# Mutating a minibinder against S-adenosylmethionine decarboxylase proenzyme

The target is S-adenosylmethionine decarboxylase proenzyme from an Actinomycetes bacterium.

Target sequence: MSPLAMPRLGRHVVADVDSCTHELLDDAAGLELLLREAARVAGATLLSAHHHRFEPFGASAMCVLSESHISIHTWPELGAATLDAYTCGDHADPRRAIDHVLRVLEPGGVRLVELARGGDSLESRPIPWPSSARA

Starting binder: GKSPLEIAVENTMKAHIRFAEALLRYLRNGDDDDNDDDERDAIEAAQDWDRAIHELKAEIAKES

Predicted complex (target, then binder):
């Protein structure tokens, strides 16, 4: 028991998505543009953005933010992607970034998870999608 | 050769890919939530990615 454990300083929200349109997931430059808009919606300050195309299919894109990041990696052949947003403090809201991207991708399935980071462990907790109307 | 900024971008993209793949394995092995190998891989990838992002931000600051 350790009541003096370090408090967690950031929020890391991850989406494991499936049943996305192949063309959306294979459009690396479009995914970068999407992440730039997600960063703006989340209230984050963008430092740089990057993308990479893979052969025969697939893309990664990321936005480096002043105190955080937003990124996506896709497997269009599976209709799948991993999307994540990490922020420190309360200024930017990583959930808003994730929500924005998911609304554009329109996945058939979503598992949304919050990761607890700050030590030697990685704890995951499922969170609802779409957000509860009351929450 | 590549500039330090270009190298930092490449390193960060590689770390991101490794993290995404490790995390997907960890999350999709849900019936075996105590699989320490997948969790450990995801933790190491996240730490490597944090380090790569820190270095990339330092290179970006030099370009100001």
């Amino acid at each position: 028991m350790s009541p003096l454990a370090m408090p967690r300083l950031g929020r890391h929200v991850v989406a494991d998505v499936d049943s996305c349109t192949h063309e959306l997931l294979d459009d690396a430059a479009g995914l970068e543009l999407l992440l730039r808009e997600a960063a703006r919606v989340a209230g984050a300050t963008l430092l740089s953005a990057h993308h990479h195309r893979f052969e025969p299919f697939g893309a990664s894109a990321m936005c480096v933010l002043s105190e955080s990041h937003i990124s996506i990696h896709t497997w269009p052949e599976l209709g799948a992607a991993t999307l994540d947003a990490y922020t420190c403090g309360d200024h930017a809201d990583p959930r808003r970034a994730i929500d924005h991207v998911l609304r554009v991708l329109e996945p058939g399935g979503v598992r949304l998870v919050e990761l607890a980071r700050g030590g030697d462990s990685l704890e995951s907790r499922p969170i609802p999608w779409p957000s509860s109307a009351r929450a | 050769g590549k500039s330090p900024l270009e190298i930092a971008v490449e390193n960060t993209m590689k770390a991101h890919i490794r993290f995404a793949e490790a995390l997907l394995r960890y999350l999709r092995n849900g019936d075996d939530d105590d699989n320490d190998d997948d969790e450990r891989d995801a933790i190491e990838a996240a730490q490597d990615w944090d380090r790569a992002i820190h270095e990339l931000k330092a290179e970006i600051a030099k370009e100001s």

Every structure and outcome described here comes from computation, not from measurement.

## Trial 1: Y26W and W49F

For the Y26W/W49F variant, predicted affinity rises sharply over the starting binder. On binder helix 1, Tyr26 only grazes the target's Ser124, whereas the broader Trp26 covers Leu115, Leu122, Glu123 and Ser124. On helix 2, shrinking Trp49 to Phe keeps the target's His69 and trades Ser71 and Asp84 for Met62, a more hydrophobic partner. Either mutation could account for the gain, and together they make the working design.

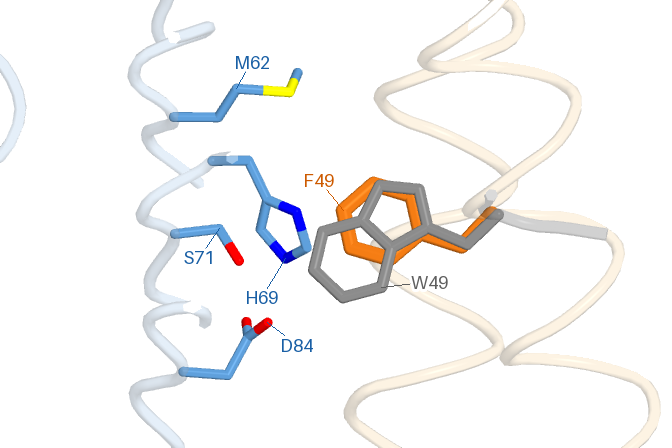
W49F beside target Met62, His69, Ser71 and Asp84, with the old side chain gray, the new one orange and the target's residues blue. Dashes in these pictures mark polar contacts in a single prediction; the text follows the consensus of the predictions, so the two can differ.

## Trial 2: H16I and W26F

It would seem that H16I with W26F leaves predicted affinity much lower. On helix 1, Ile16 still meets the target's Ser71 and His73 but cannot form the hydrogen bond that His16 makes to Ser71. Phe26 merely brushes target Ser124, giving up the patch that tryptophan covers. Both losses may matter, and the working design stands.

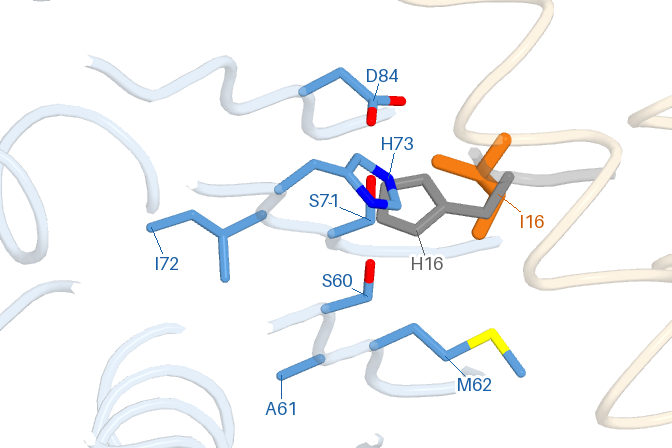
H16I among target Met62, Ser71, Ile72 and His73.

## Trial 3: I53R

With I53R installed, the binder is predicted to be far inferior. Ile53, on helix 2, rests against the target's His69. The arginine variant cannot be placed reliably on the target, so there are no new contacts to read. A long, charged side chain probably fits poorly in this compact spot, and Ile53 stays.

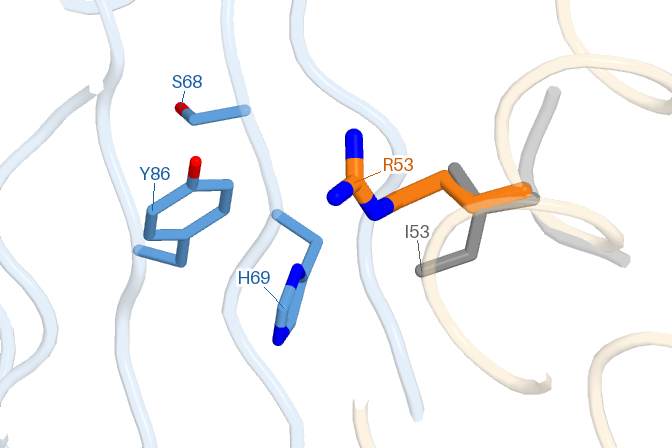
I53R near target Ser68, His69 and Tyr86.

## Trial 4: F19L

For the F19L variant, computed affinity falls. Phe19, on helix 1, lies against the target's His12, while Leu19 finds no lasting partner. Leucine is also hydrophobic, so what is missing is likely the reach and flat face of the ring. Phe19 is retained.

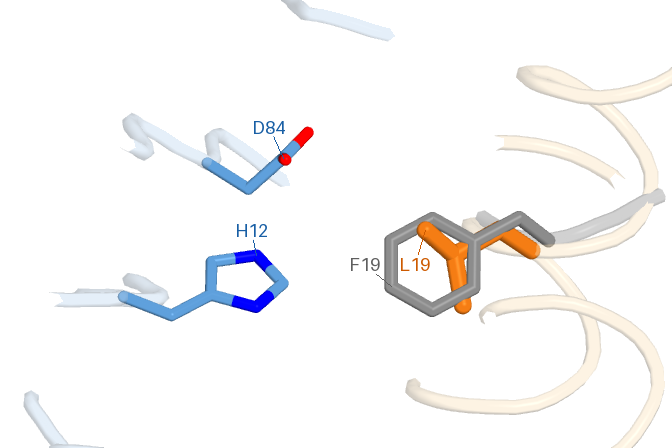
F19L beside target His12 and Asp84.

## Trial 5: A46W

It would seem that A46W lowers predicted affinity. Ala46, on helix 2, scarcely reaches the target's Arg117, while Trp46 spreads over His12, Leu115, Ala116, Arg117 and Leu122. However, binder Asp50 loses its salt bridge to target Arg117, and binder His16 switches its hydrogen bond from Ser71 to Asp84. The bulky ring appears to disrupt more than it adds, and it is dropped.

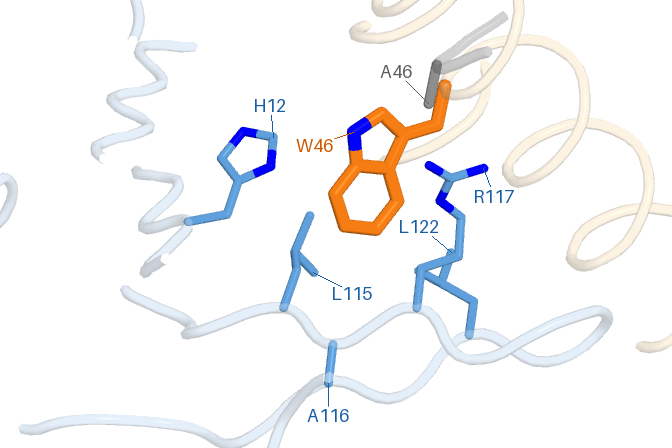
A46W against target His12, Leu115, Ala116, Arg117 and Leu122.

## Trial 6: I43V and K57Y

With I43V and K57Y installed on helix 2, the binder is expected to be inferior. Val43 keeps isoleucine's contacts with target residues Asp120 to Leu122. Tyr57, like Lys57, touches the target's Leu47 and Val64, but its backbone hydrogen bonds go to Leu65, Glu67 and Ser68 instead of Leu65 and Ser66. The contacts offer no clear explanation, though losing lysine's charge may contribute. Neither mutation is kept.

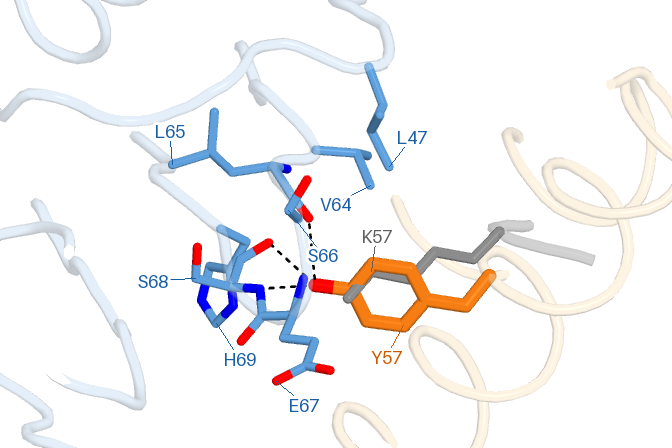
K57Y near target Leu47 and Val64 through His69.

## Trial 7: F19Y and L56F

For the F19Y/L56F variant, predicted affinity falls steeply. F19Y adds a hydroxyl to the ring that meets the target's His12, and L56F enlarges a helix 2 residue that only skims target His50 and Val64. Either might crowd the interface, but no trustworthy bound arrangement emerges to show which. The working design is unchanged.

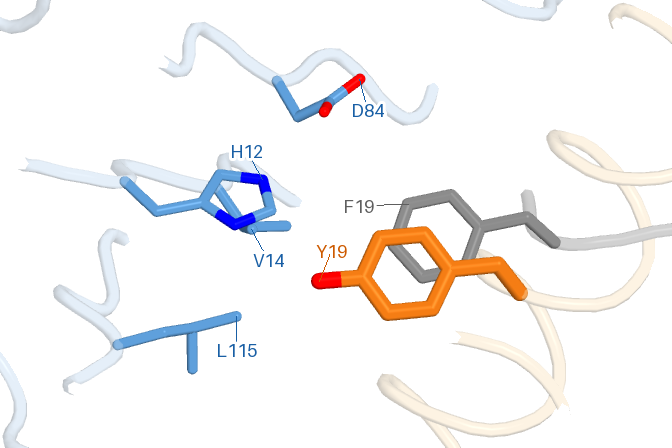
F19Y near target His12, Val14, Asp84 and Leu115.

## Trial 8: A20L and L24F

It would seem that A20L with L24F leaves modelled affinity lower. Both enlarge side chains on helix 1. Ala20 touches the target's His73, whereas Leu20 meets Thr82 and Asp84; Leu24 touches the target's Trp75, whereas Phe24 meets Val14, Asp16 and Thr82. Trading aromatic partners for a surface with acidic groups may suit these hydrophobic residues poorly. The pair is discarded.

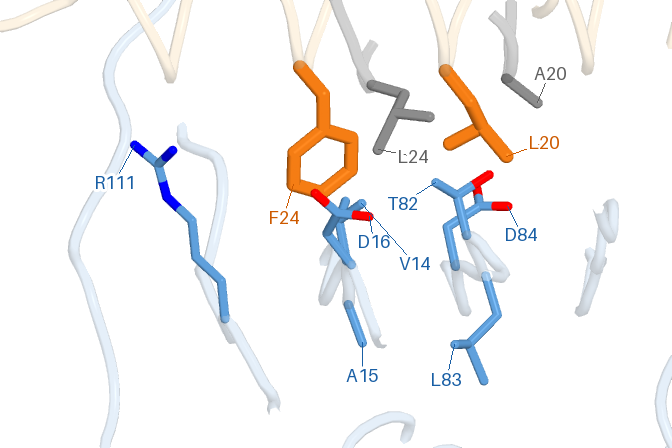
A20L and L24F over target Val14, Asp16, Thr82 and Asp84.

## Trial 9: L23Q and Q47S

With L23Q and Q47S installed, the binder is predicted to be roughly equivalent. On helix 1, Gln23 keeps leucine's contact with the target's Val14, adds Thr82 and hydrogen-bonds to the backbone of Ala15 and Leu83. Those bonds may just repay the cost of burying a polar amide. Binder position 47, on helix 2, only grazes the target with either side chain. The working design stays as it is.

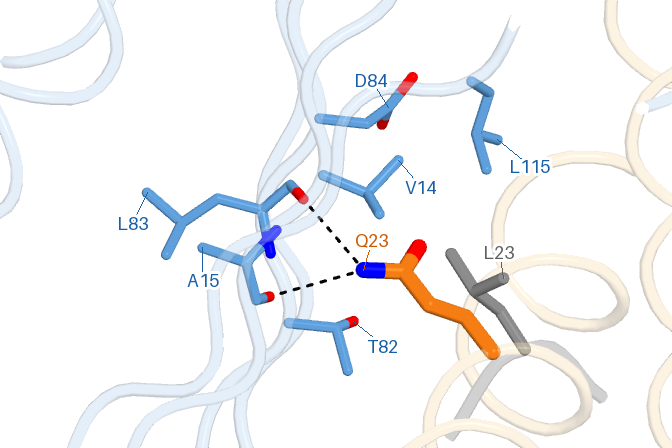
L23Q near target Val14, Ala15, Thr82 and Leu83.

## Trial 10: V9A and F19M

For the V9A/F19M variant, computed affinity falls. Early in helix 1, Ala9 still touches the target's His50, though with less side chain than valine. Met19 makes only glancing contact with target His12 and Asp84. This echoes F19L and suggests the ring matters, although V9A may share the cost. Both are set aside.

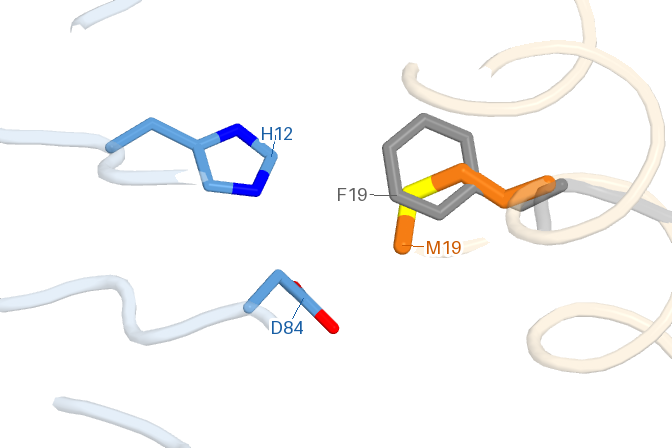
F19M beside target His12 and Asp84.

## Trial 11: L27A and D50N

It would seem that L27A with D50N leaves predicted affinity far lower. L27A trims the helix 1 side chain that rests on the target's Val113, and D50N removes the helix 2 charge that pairs with target Arg117. The variant's position on the target is too uncertain to interpret, and the two effects cannot be separated. Leu27 and Asp50 remain.

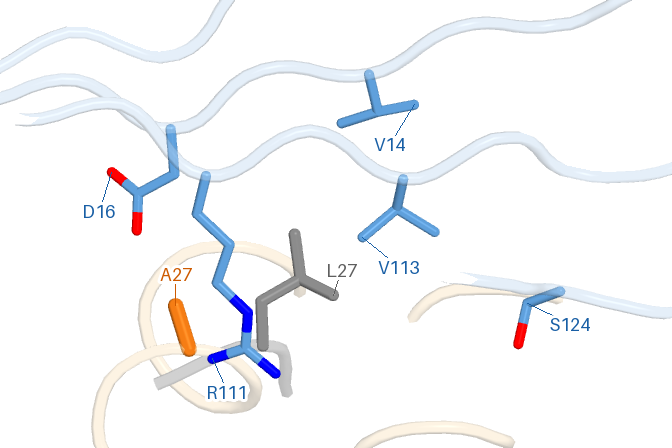
L27A near target Val14, Asp16, Arg111, Val113 and Ser124.

## Trial 12: F19M and L56E

With F19M and L56E installed, the binder is modelled as inferior. Glu56 engages the target more closely than Leu56, hydrogen-bonding to Ser48 and His50, but Met19 again fails to settle against target His12. Any benefit from these bonds seems too small to offset the missing ring, though glutamate's own effect is unknown. Neither mutation is adopted.

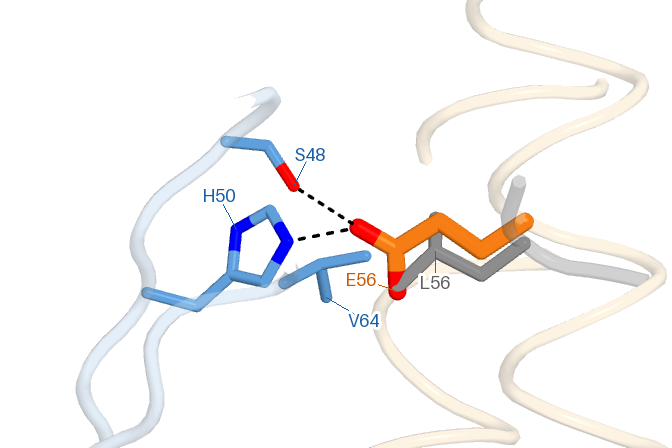
L56E beside target Ser48, His50 and Val64.

## Trial 13: F49N and I60S

For the F49N/I60S variant, expected affinity falls. Both mutations put small polar residues in place of hydrophobic ones on helix 2. Asn49 loses the target's Met62 and hardly reaches His69, while Ser60 leaves the target's Val64 and just brushes Ser48. Lost hydrophobic contact is the likely cause, and the working design stands.

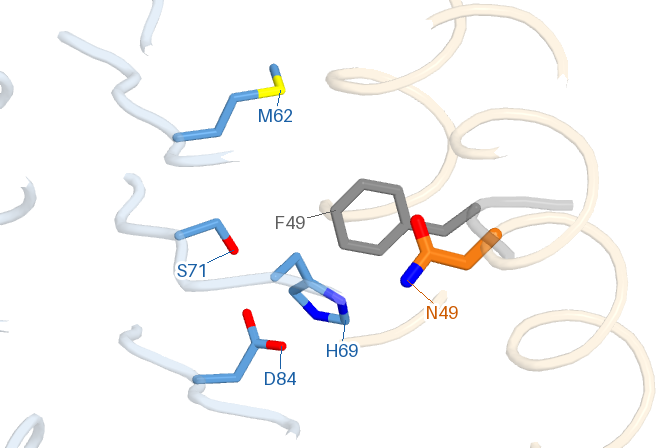
F49N near target Met62, His69, Ser71 and Asp84.

## Trial 14: I17L and A46L

It would seem that I17L with A46L leaves predicted affinity higher. On helix 1, Leu17 keeps isoleucine's partners, the target's Phe54 and His73. Leu46 reaches target His12 and Arg117 and, unlike tryptophan, spares binder Asp50's salt bridge. A medium side chain plausibly fills this gap without crowding, though Leu17 may also help, since leucine favors helices more than isoleucine does. Both join the working design.

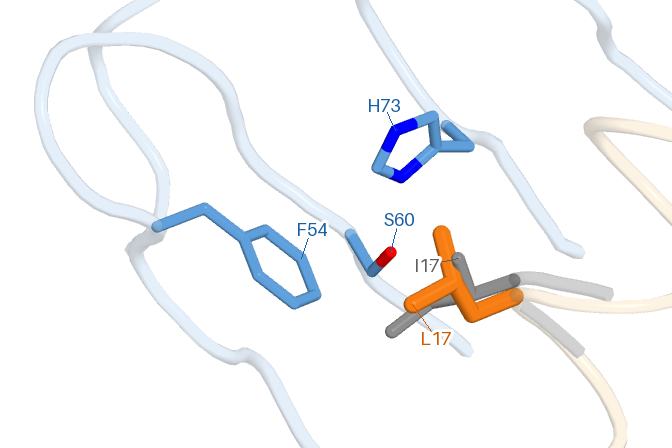
I17L beside target Phe54, Ser60 and His73.

## Trial 15: K57M

With K57M installed, the binder is predicted to be inferior. Met57 touches the target's Val64, Glu67 and Ser68, but loses Leu47 and the hydrogen bonds to the Leu65 and Ser66 backbone. Since the tyrosine variant also fares worse despite forming backbone bonds, lysine's charged tip or its particular geometry may be what counts. Lys57 stays.

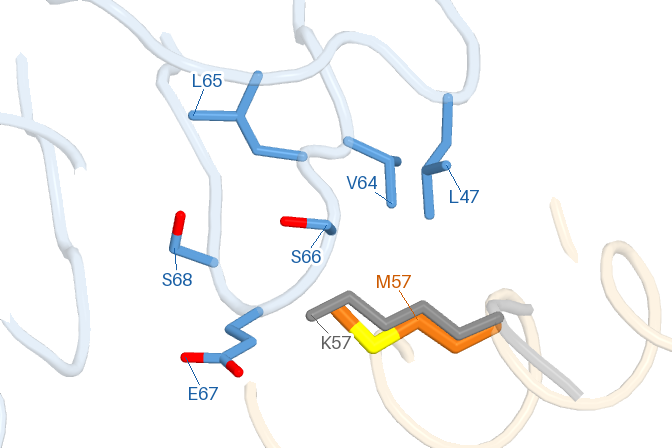
K57M near target Leu47 and Val64 through Ser68.

## Trial 16: T12Y and I43V

For the T12Y/I43V variant, computed affinity falls sharply. On helix 1, Tyr12 keeps threonine's contact with the target's Met62 and adds a hydrogen bond to Ser71, but binder Phe49 loses Met62 and binder Met13 shifts from target Ser60 to His52. Val43 keeps the target's Ser121 and Leu122 and adds Asp120. The tyrosine may displace its neighbors, though I43V is never tested alone. Both are dropped.

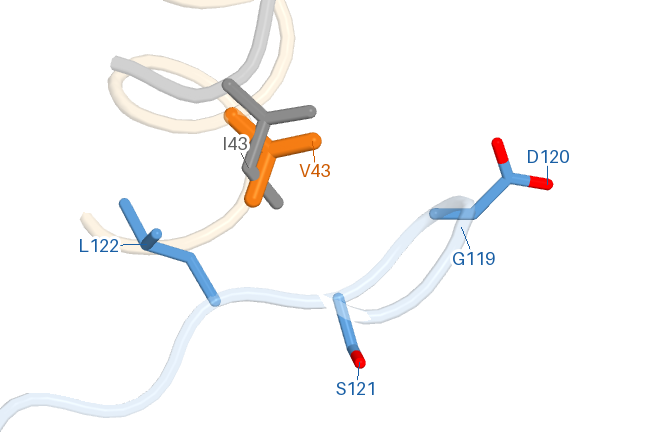
I43V beside target Gly119, Asp120, Ser121 and Leu122.

## Trial 17: A20V

It would seem that A20V raises predicted affinity. Val20 keeps alanine's contact with the target's His73 and adds Thr82, whereas leucine here lets go of His73. One helical turn away, binder His16 exchanges its hydrogen bond to target Ser71 for bonds to His69, His73 and Asp84. This modest enlargement appears to fill a gap and help seat the histidine. Val20 enters the working design.

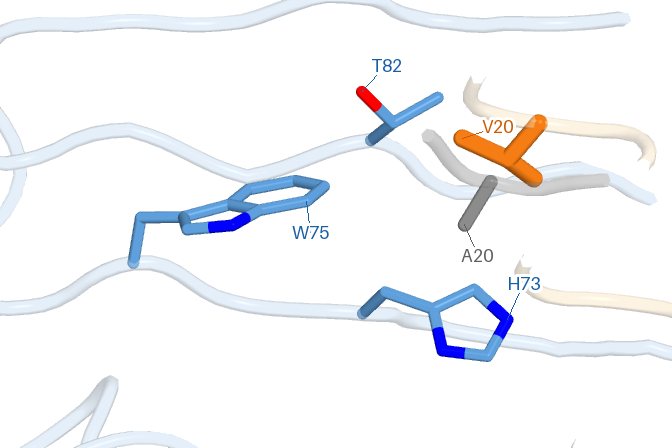
A20V beside target His73, Trp75 and Thr82.

## Trial 18: W26L and F49T

With W26L and F49T installed, the binder is expected to be far inferior. Leu26 no longer holds the target's Leu122, Glu123 and Ser124, and Thr49 no longer holds Met62 and His69. Neither finds a stable replacement, presumably because both are too small to span the space the rings occupy. Trp26 and Phe49 remain.

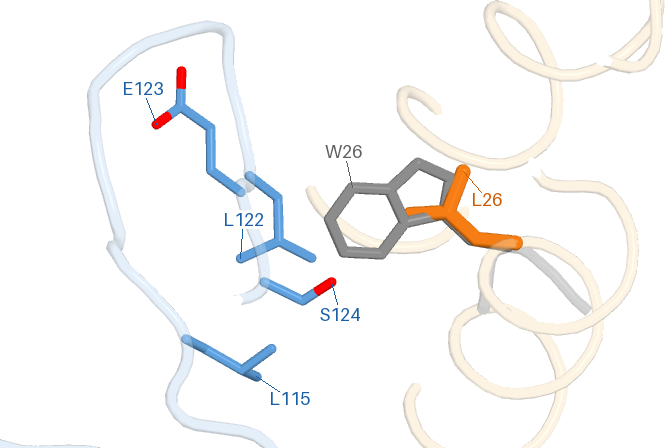
W26L near target Leu115, Leu122, Glu123 and Ser124.

## Trial 19: F49W

For the F49W variant, predicted affinity falls steeply. Trp49 keeps the target's Met62 and His69 and adds Ser71. Yet binder His16 loses Met62 and its hydrogen bond to His69, and binder Val20 loses target His73. The larger ring seems to crowd helix 1. This lone reversal suggests that W49F contributes to the gain in trial 1, though the surrounding sequence now differs. Phe49 is kept.

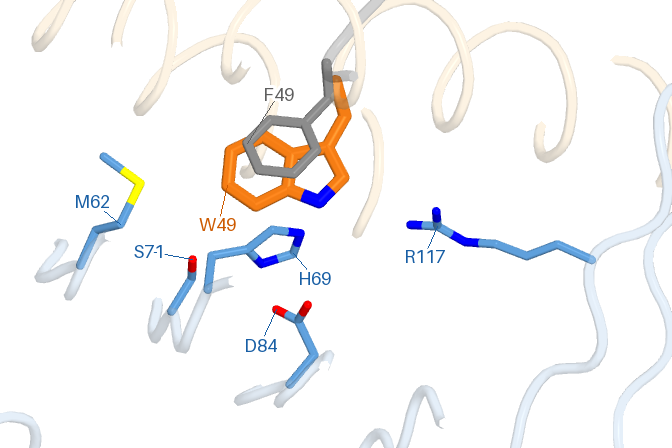
F49W among target Met62, His69, Ser71, Asp84 and Arg117.

## The resulting design

The best design overall carries I17L, A20V, Y26W, A46L and W49F. Its interface is modelled with confidence, and it is predicted to bind far better than the starting binder.

Final binder: GKSPLEIAVENTMKAHLRFVEALLRWLRNGDDDDNDDDERDAIEALQDFDRAIHELKAEIAKES

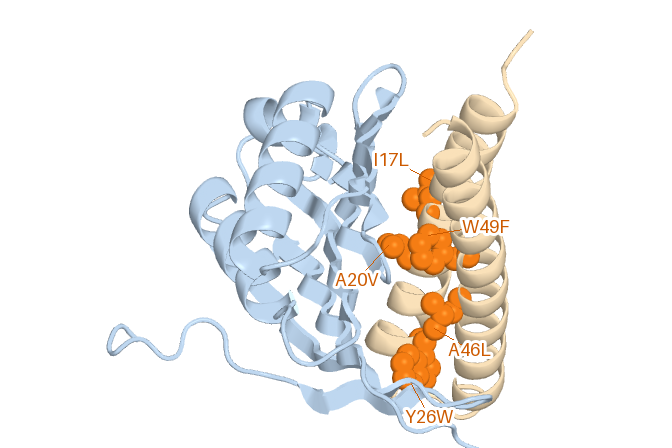
The final complex, with the target pale blue, the binder pale orange and the side chains that differ from the start as orange spheres.

## What this target wants from a binder

The predictions favor two helices laid across the target's strands, with side chains sized to each site. Aromatic rings carry much of the interface: binder Phe19 on target His12, Trp26 across Leu122 to Ser124, and Phe49 on Met62 and His69. Compact hydrophobic residues fill the gaps, notably binder Val20 on target His73 and Thr82, and Ile53 by Val64. Leucines at binder positions 17 and 46 are favored as a pair.

The favored polar anchors are binder His16, bonded to target His69, His73 and Asp84; Asp50, paired with Arg117; and Lys57, bonded to the Leu65 and Ser66 backbone. Only the lysine's role is tested by a mutation made alone at its position.

The predictions disfavor shrinking the binder's aromatic anchors, placing arginine at position 53, and putting tryptophan at 46 or 49, where the added contacts come at the expense of neighboring ones.